# Side-chain changes in an antibody Fv against a Streptomyces AraC family regulator

The target is an AraC family transcriptional regulator from Streptomyces, or possibly one domain of it: MTTPALNLGAATTAQLAGQAWDAIRVPRSIGLLTLNILGARSGAVIEDGLALYWLVPIGTATGWDITGTTVLSAGARVSVPPARRMAGPGPFWRVCPGDTWLTDADTLRAAVEDAYQPEAAR

The starting Fv, with heavy (H:) and light (L:) chains each numbered sequentially: VH: QVQLVQSGAEVKKPGASVKVSCKASGYTFTSYDIHWVRQAPGQGLEWMGYIFPGNGITKYNEKFRGKATMTSDTSASTAYMELSSLRSDDTAVYYCARDLDTSTDFEYWGQGTTVTVSS VL: DIVMTQSPSTLSASVGDRVTITCKASQDILFYLAWYQQKPGKAPKLLISDADTLLSGVPSRFSGSGSGTEFTLTISSLQPDDFATYFCQQGYSAPLTFGQGTKLEIK

Structure prediction before any mutation:
């Protein structure tokens, strides 16, 4: 079984989604709630101060339709920080990539949908 | 057809407060941030912060913390910004804006609300 | 705060000219740079996102380039509709900050 490679260098670099992974851009407010809901089920997450980006399997774009979120796939640039950058300024790892750094698309969808529910309904 | 329509111009005296509204249509109001940006006469643009109407979470540029209060009414699809303890240097055009789906760049803007603070 | 410095502050040009406006960031902002056009009494209009991505409906005579700390907006053949003030904006780190503007005037 071969997992896609995540390319980590000494500096933050712009990398193309849609080659080895896709990304889901979630507004920061919802992203922090989503992260709380996911807990240990979350793979790597990049934050740029205004949004959170989940790294997800290639092909997640098919069927992803949650209003307020965006799939970044072929042709989109994502800023990938160095492996241990965990604070700003600029993009950093909210959740550092480990051996299993992709988040399952169905698991992420469910958590994002739950995060968008009104507080009283939770 | 995303549209942001703001309340009309305001003239206030120093020490008063003002509440600017921004009514959204053409998209799901509770799913996106609404940002506020000001432009003083003859000057550039200043980002003031945002509100996320889905849960009311706000983030302020520290320069405007305590001056600006951002709220929203989801039943009316309307964001509000209140400015307190007005001074003459609060005279500006105030814009609401929504970001682009793929980045934090402002594709959608209200028409602006001129707030004039004078004796 | 990241300081965005535009040059020139005012640019005089004729219809048909190629013009270039520059924007410098006080630190590396990668590709997180937007360009806006603003006409008197109007809200800003987003022209370019992510340094070089032209928005739908923006004429192809507009282009953006650069990365890191230095960025340019180019208008390849100036049209009458292009006389306006132009702003850059970084989206790299809060607080979001704008350049002071470049006024493009007819001459």
């Amino acid at each position: 079984m071969t997992t896609p490679a995540l390319n980590l260098g000494a500096a933050t670099t712009a990398q193309l989604a849609g080659q080895a992974w896709d990304a889901i851009r979630v507004p920061r407010s919802i992203g922090l709630l989503t992260l709380n809901i996911l807990g240990a089920r979350s793979g790597a997450v990049i934050e740029d101060g205004l949004a959170l980006y989940w790294l997800v399997p290639i092909g997640t774009a098919t069927g992803w339709d949650i209003t307020g979120t965006t799939v970044l796939s072929a042709g989109a640039r994502v800023s990938v920080p160095p492996a241990r950058r965990m604070a700003g300024p600029g993009p950093f790892w909210r959740v550092c990539p480990g051996d299993t750094w992709l988040t399952d698309a169905d698991t992420l969808r469910a958590a994002v949908e739950d995060a968008y529910q009104p507080e009283a309904a939770r | 057809q995303v549209q942001l329509v703001q309340s009309g111009a305001e003239v206030k005296k120093p020490g008063a407060s003002v509440k600017v509204s921004c009514k959204a249509s053409g998209y799901t109001f509770t799913s996106y941030d609404i940002h506020w940006v000001r432009q003083a006469p003859g000057q550039g643009l200043e980002w003031m912060g945002y509100i996320f109407p889905g849960n009311g979470i706000t983030k302020y540029n520290e320069k405007f913390r305590g001056k600006a209060t951002m709220t929203s009414d989801t039943s009316a699809s309307t964001a509000y910004m209140e400015l307190s303890s007005l001074r003459s240097d609060d005279t500006a055009v105030y814009y609401c804006a929504r970001d682009l789906d793929t980045s934090t760049d402002f594709e959608y803007w209200g028409q602006g609300t001129t707030v004039t603070v004078s004796s | 705060d990241i300081v965005m410095t535009q040059s020139p502050s005012t640019l005089s040009a004729s219809v048909g000219d190629r013009v270039t406006i520059t924007c410098k960031a006080s630190q590396d902002i990668l590709f997180y740079l937007a360009w806006y056009q603003q006409k008197p009494g109007k809200a800003p209009k987003l022209l370019i996102s992510d340094a070089d991505t032209l928005l739908s409906g923006v004429p192809s005579r507009f282009s953006g380039s650069g990365s890191g700390t230095e960025f340019t907006l180019t208008i390849s053949s100036l049209q009458p509709d292009d006389f306006a003030t132009y702003f850059c904006q970084q989206g790299y780190s809060a607080p979001l900050t704008f350049g002071q503007g470049t006024k493009l005037e007819i001459k």

All structures and outcomes described here are computational predictions of the binding interface, not measurements.

## Variant 1: H:Tyr50→Lys

In this prediction, H:Tyr50→Lys renders the binder far less sticky toward the target. The tyrosine, in CDR-H2, rests against Leu50 in a target loop; with lysine, no reliable binding arrangement emerges. A flexible, charged side chain is probably a poor substitute for a ring covering leucine. The starting sequence remains the working design.

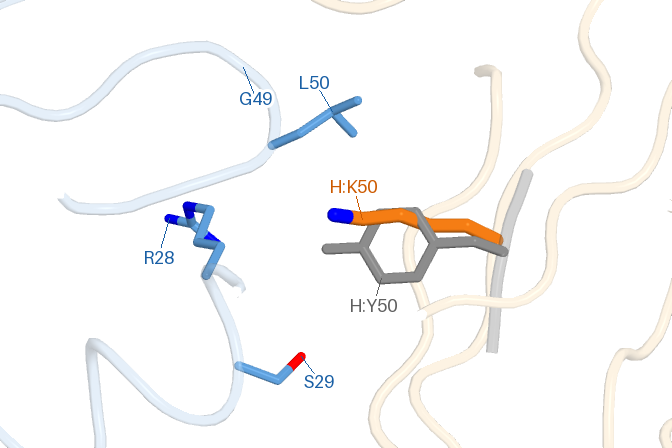
H:Tyr50→Lys, with the old side chain in gray, the new in orange, and target Arg28, Ser29, Gly49 and Leu50 in blue. The close-ups each come from a single predicted structure, whose polar contacts are dashed; the text goes by what most predictions agree on, which may be fewer bonds.

## Variant 2: H:Phe52→Gln

The model suggests that H:Phe52→Gln leaves affinity far lower than before. This CDR-H2 phenylalanine lies against target Pro27, Ser29 and Ile30, where a strand gives way to a helix. The variant cannot be placed with confidence, suggesting that this patch prefers a flat ring to a flexible amide. The change is dropped.

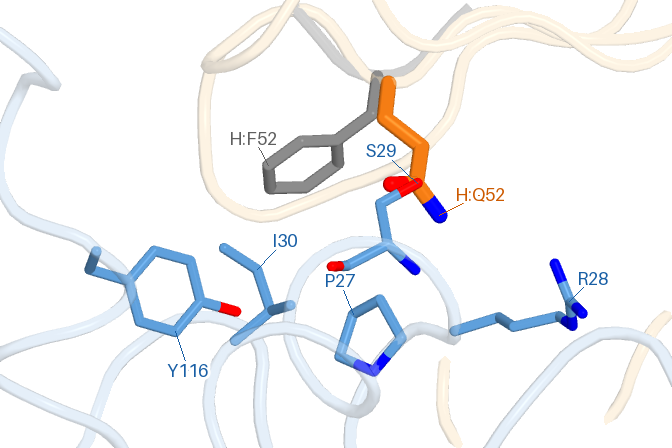
H:Phe52→Gln, overlaid on the earlier pose beside target Pro27, Ser29 and Ile30.

## Variant 3: H:Thr102→Ser

With H:Thr102→Ser, predicted binding comes out much weaker than for the working design. The CDR-H3 threonine touches target Leu72, while the serine variant has no dependable pose. Serine keeps the hydroxyl but lacks the branching methyl group, which may help shape the loop; the contact alone hardly explains so large a loss. Threonine stays.

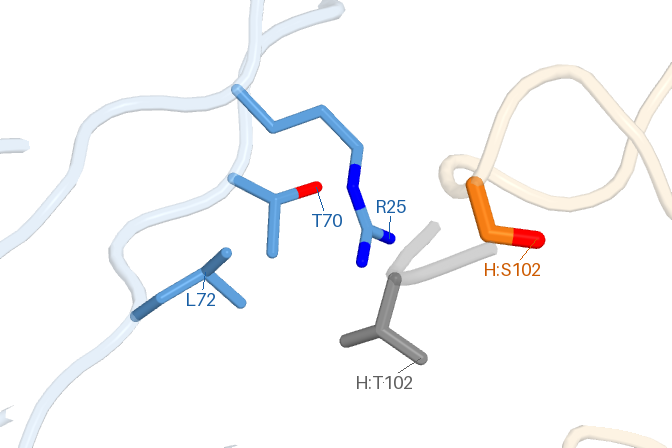
H:Thr102→Ser near target Arg25, Thr70 and Leu72.

## Variant 4: H:Phe52→Gln and L:Leu30→Ala

As modelled, H:Phe52→Gln and L:Leu30→Ala together make the binder far less sticky. The pair removes the ring over target Pro27, Ser29 and Ile30 and shortens a CDR-L1 leucine that meets target Thr12. The resulting pose is uncertain. Since glutamine alone is already very damaging, the alanine's effect cannot be judged. Neither is kept.

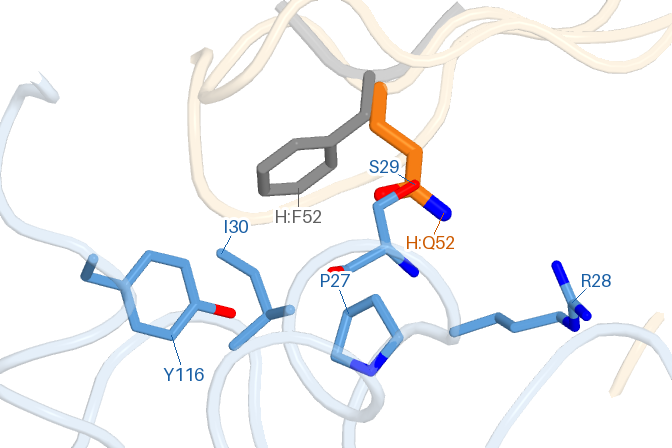
H:Phe52→Gln in this variant, overlaid on the earlier pose near target Pro27, Ser29 and Ile30.

## Variant 5: H:Thr104→Asp

The model suggests that H:Thr104→Asp raises affinity. At this CDR-H3 position, threonine simply leans on target Leu50. Aspartate preserves that contact, forms a salt bridge with target Arg25 and hydrogen-bonds to the backbone of target Gly49 and Leu50. These gains apparently outweigh the nearby negative charge of target Asp48. Elsewhere, L:Tyr32 gains a hydrogen bond to that aspartate, and H:Thr102 leaves target Leu72. This variant becomes the working design.

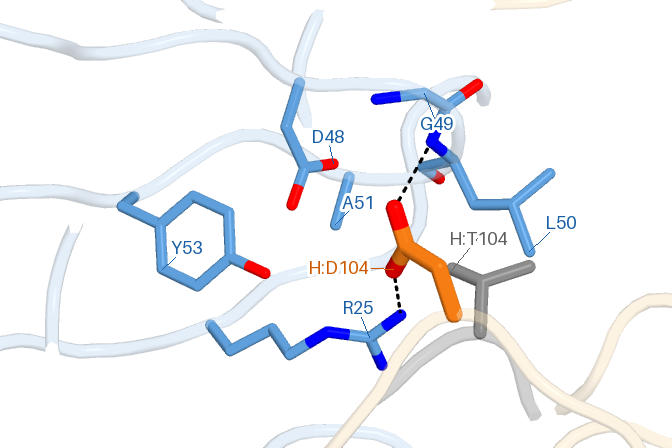
H:Thr104→Asp among target Arg25, Asp48, Gly49 and Leu50.

## Variant 6: L:Tyr32→Lys

With L:Tyr32→Lys, computed binding comes out stronger than for the working design. The CDR-L1 tyrosine hydrogen-bonds to target Asp48 and Ser79 and rests on target Pro91. Lysine trades all this for a salt bridge with target Asp48. Meanwhile, H:Asp104 no longer crowds that acid, although it loses its hydrogen bond to target Gly49. Balancing the local negative charge seems worth more than the ring's packing. Lysine is carried forward.

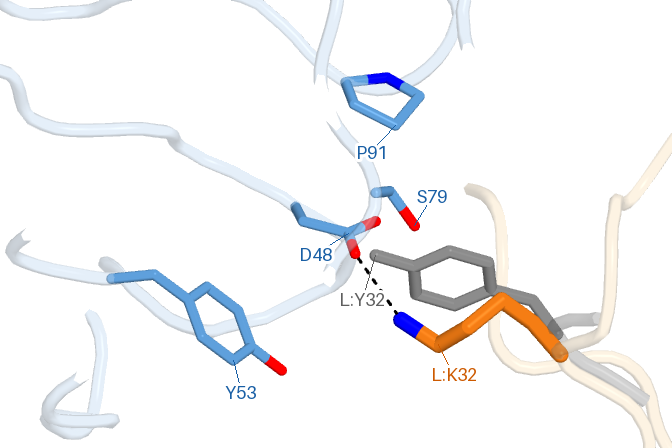
L:Tyr32→Lys beside target Asp48, Tyr53, Ser79 and Pro91.

## Variant 7: L:Ala94→Lys

In this prediction, L:Ala94→Lys renders the binder less sticky. The CDR-L3 alanine only grazes target Leu50. Lysine lies along that leucine, pairs with target Glu47 and hydrogen-bonds to the backbone of target Gly49, but it also approaches positively charged target Arg28. In addition, H:Lys59 loses its contact with target Leu50, and H:Asp104 again nears target Asp48. These costs plausibly exceed the gains, and alanine stays.

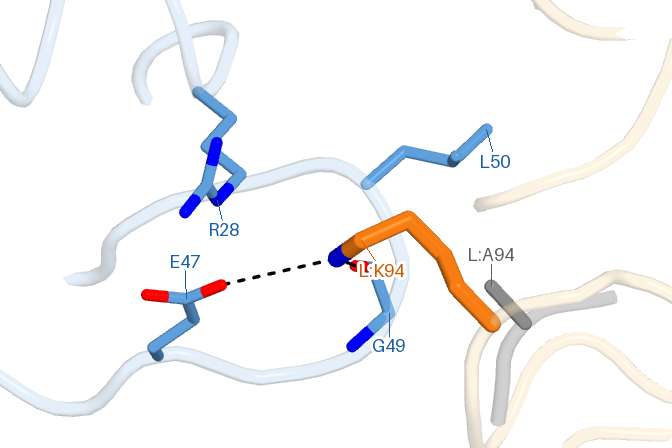
L:Ala94→Lys near target Arg28, Glu47, Gly49 and Leu50.

## Variant 8: H:Leu100→Trp and L:Asp52→Gln

The model suggests that H:Leu100→Trp with L:Asp52→Gln leaves affinity lower than before. In CDR-H3, tryptophan brushes target Arg25 as lightly as leucine does. In CDR-L2, neutral glutamine gives up the aspartate's salt bridge with target Arg77. The lost charge pair is a plausible cause, but neither change is tested alone. Both are dropped.

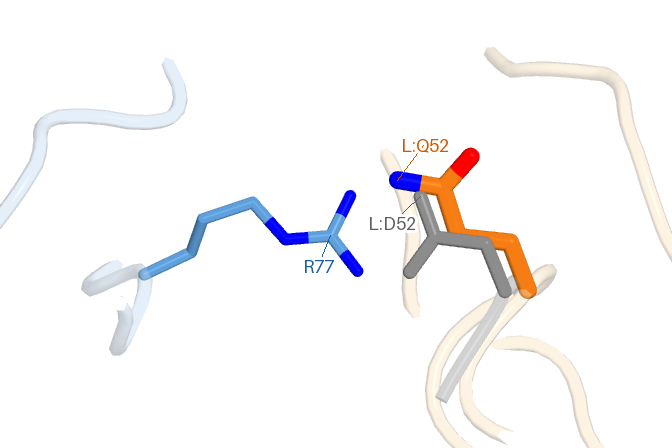
L:Asp52→Gln beside target Arg77.

## Variant 9: H:Tyr32→Asn and H:Asn55→Asp

With H:Tyr32→Asn and H:Asn55→Asp, predicted binding comes out weaker. The CDR-H1 tyrosine covers target loop residues Thr67 and Gly68, whereas the smaller asparagine scarcely reaches the glycine. In CDR-H2, aspartate adds a charge without a partner near target Ser29, and H:Ile57 loses its contact with that serine. Either change could be responsible, and neither is kept.

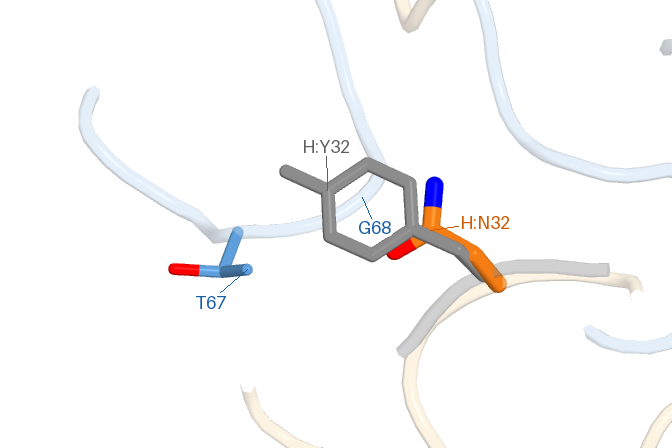
H:Tyr32→Asn beside target Thr67 and Gly68.

## Variant 10: H:Ser31→Asp and H:Asp33→Met

As modelled, H:Ser31→Asp and H:Asp33→Met, both in CDR-H1, make the binder far less sticky. The serine touches target Thr67 and has a backbone hydrogen bond with target Tyr116; its replacement merely rests against the tyrosine. Methionine, like the aspartate it replaces, makes only glancing contact around target Pro27. Relocating a negative charge may be costly, but the two effects cannot be separated. The working design is unchanged.

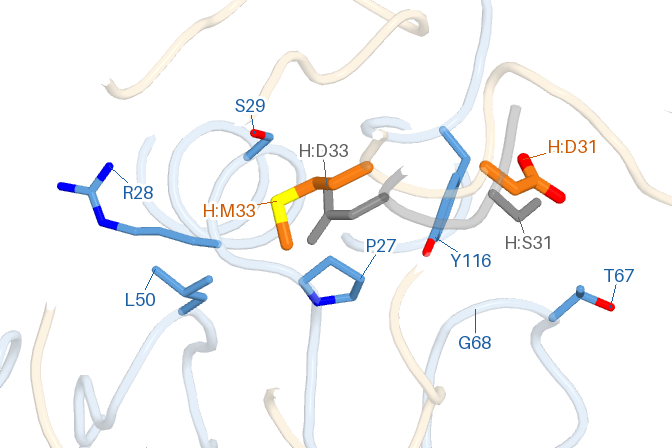
H:Ser31→Asp and H:Asp33→Met near target Pro27, Leu50, Thr67 and Tyr116.

## Variant 11: H:Thr28→Arg

The model suggests that H:Thr28→Arg leaves affinity about where it was. Either side chain at this CDR-H1 position only skims target Thr67. The site probably lies at the rim, where a long, charged group can remain in water. The change is not adopted.

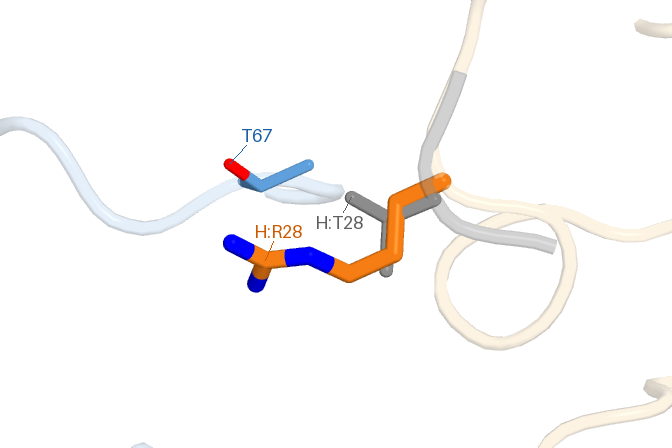
H:Thr28→Arg near target Thr67.

## Variant 12: H:Ser103→Thr

With H:Ser103→Thr, computed binding comes out weaker than for the working design. Both residues make a backbone hydrogen bond with target Arg25, but the variant loses the contact between H:Lys59 and target Leu50. The added methyl group may disturb CDR-H3, although the local contacts offer no clear explanation. Serine stays.

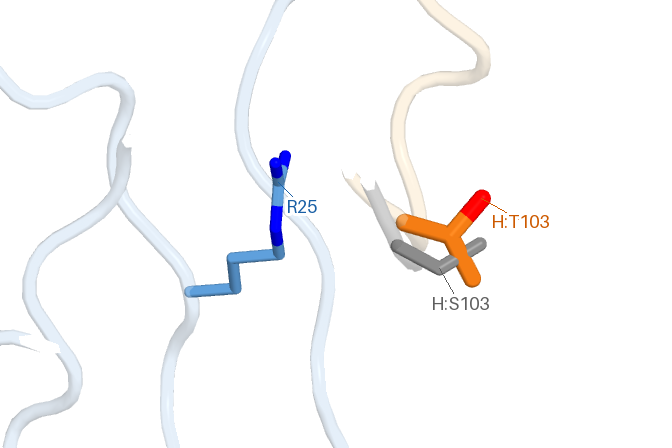
H:Ser103→Thr beside target Arg25.

## Variant 13: H:Ser31→Phe

In this prediction, H:Ser31→Phe leaves the binder about as sticky as before. Phenylalanine lies against target Thr67 and Tyr116, but the backbone hydrogen bond with that tyrosine disappears. Added packing and lost polar bonding may roughly cancel. The change is not carried forward.

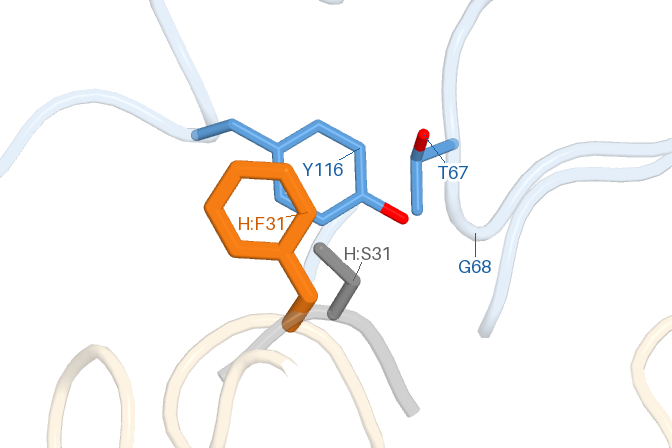
H:Ser31→Phe near target Thr67, Gly68 and Tyr116.

## Variant 14: H:Ser31→Arg

The model suggests that H:Ser31→Arg leaves affinity higher than before. Like phenylalanine, arginine gives up the serine's backbone hydrogen bond and contacts target Thr67 and Tyr116. However, it also hydrogen-bonds to the backbone of target Thr67. The comparison suggests that reach combined with a hydrogen-bond donor matters more than bulk alone. Arginine joins the working design.

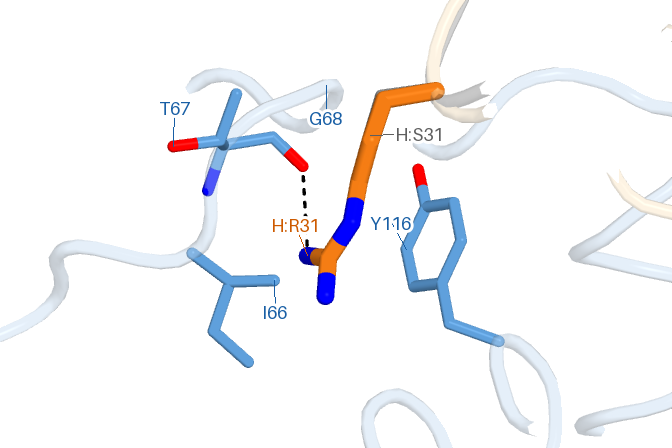
H:Ser31→Arg near target Ile66, Thr67, Gly68 and Tyr116.

## Variant 15: H:Phe52→His and L:Ser93→Asp

With H:Phe52→His and L:Ser93→Asp, predicted binding comes out stronger. Histidine loses the phenylalanine's contact with target Tyr116 but keeps a ring against target Ser29 and Ile30. It also hydrogen-bonds to that serine, as H:Asp33 and H:Asn55 now do. In CDR-L3, aspartate turns a slight touch on target Pro89 and Gly90 into close packing, with a hydrogen bond to the glycine backbone. Either site may supply the gain, and both changes are kept.

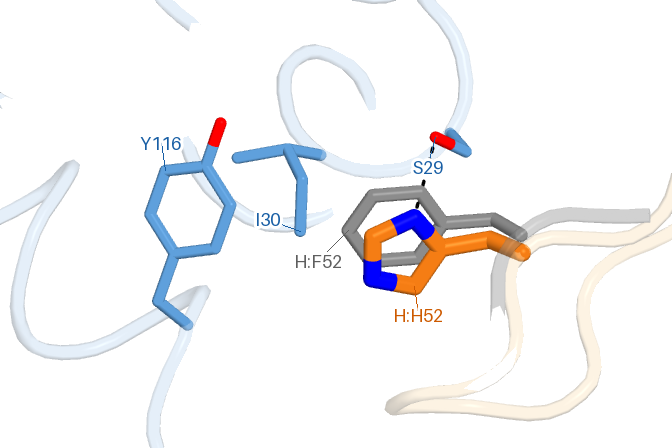
H:Phe52→His beside target Ser29, Ile30 and Tyr116.

## Variant 16: L:Phe31→Ile

As modelled, L:Phe31→Ile renders the binder less sticky. The CDR-L1 phenylalanine sits against target strand residues Ala14 and Arg77, whereas isoleucine makes no consistent contact, probably because it lacks the ring's reach and flat face. Farther away, some contacts form, but H:Tyr32 leaves target Thr67 and Gly68, hinting at a shifted pose. Phenylalanine stays.

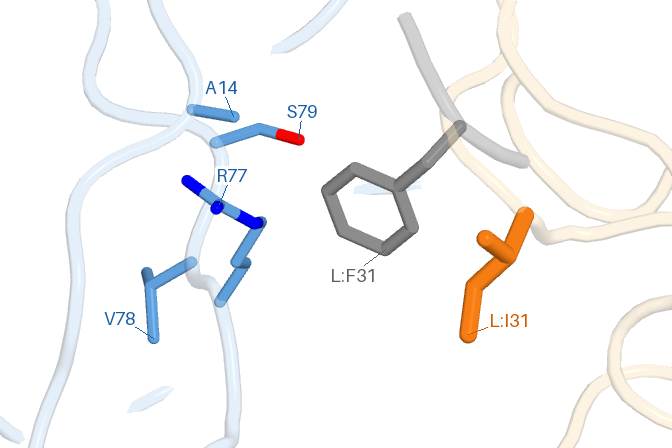
L:Phe31→Ile near target Ala14, Arg77, Val78 and Ser79.

## Variant 17: L:Phe31→Tyr

The model suggests that L:Phe31→Tyr leaves affinity essentially unchanged. Tyrosine preserves the contacts with target Ala14 and Arg77, reaches target Val78, and adds hydrogen bonds to target Arg77 and Ser79. These bonds may only repay the cost of stripping water from the hydroxyl, so the ring appears to be what matters. The change is not adopted.

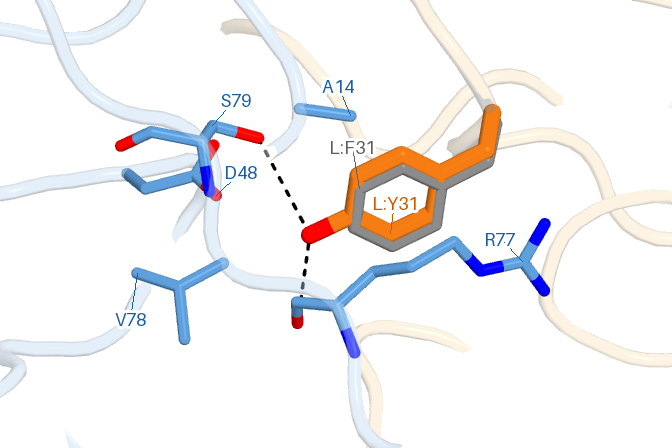
L:Phe31→Tyr near target Ala14, Arg77, Val78 and Ser79.

## The final design and what the target favors

The best design overall is variant 15, predicted to bind far more strongly than the start. It carries H:Ser31→Arg, H:Phe52→His, H:Thr104→Asp, L:Tyr32→Lys and L:Ser93→Asp.

Its sequence: VH: QVQLVQSGAEVKKPGASVKVSCKASGYTFTRYDIHWVRQAPGQGLEWMGYIHPGNGITKYNEKFRGKATMTSDTSASTAYMELSSLRSDDTAVYYCARDLDTSDDFEYWGQGTTVTVSS VL: DIVMTQSPSTLSASVGDRVTITCKASQDILFKLAWYQQKPGKAPKLLISDADTLLSGVPSRFSGSGSGTEFTLTISSLQPDDFATYFCQQGYDAPLTFGQGTKLEIK

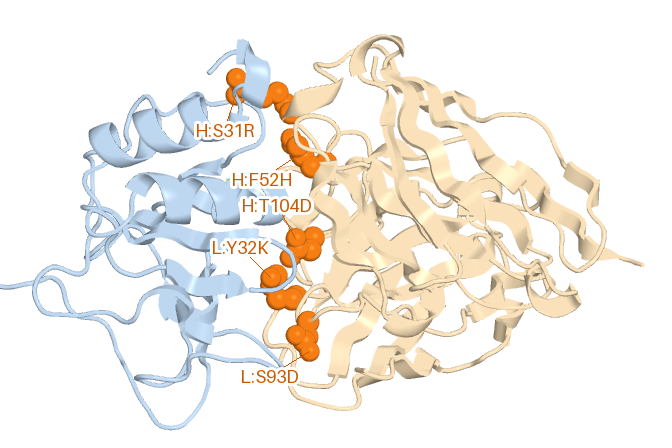
The final complex, with the target in pale blue, the binder in pale orange and the changed side chains as orange spheres.

The predictions favor matched charges: H:Asp104 with target Arg25, L:Lys32 with target Asp48, and L:Asp52 with target Arg77. In the final model, H:Arg31 also pairs with target Glu113.

They favor rings at H:50 over target Leu50, at H:52 against the target helix bearing Ser29, at L:31 against target Ala14 and Arg77, and probably at H:32. H:His52 and L:Asp93 add hydrogen bonds, though they are supported only as a pair.

They disfavor replacing those rings with nonaromatic side chains, adding positive charge at L:94 near target Arg28, and altering H:Thr102 or H:Ser103 by even a methyl group. Extra bulk or extra hydrogen bonds alone do not ensure stronger predicted binding.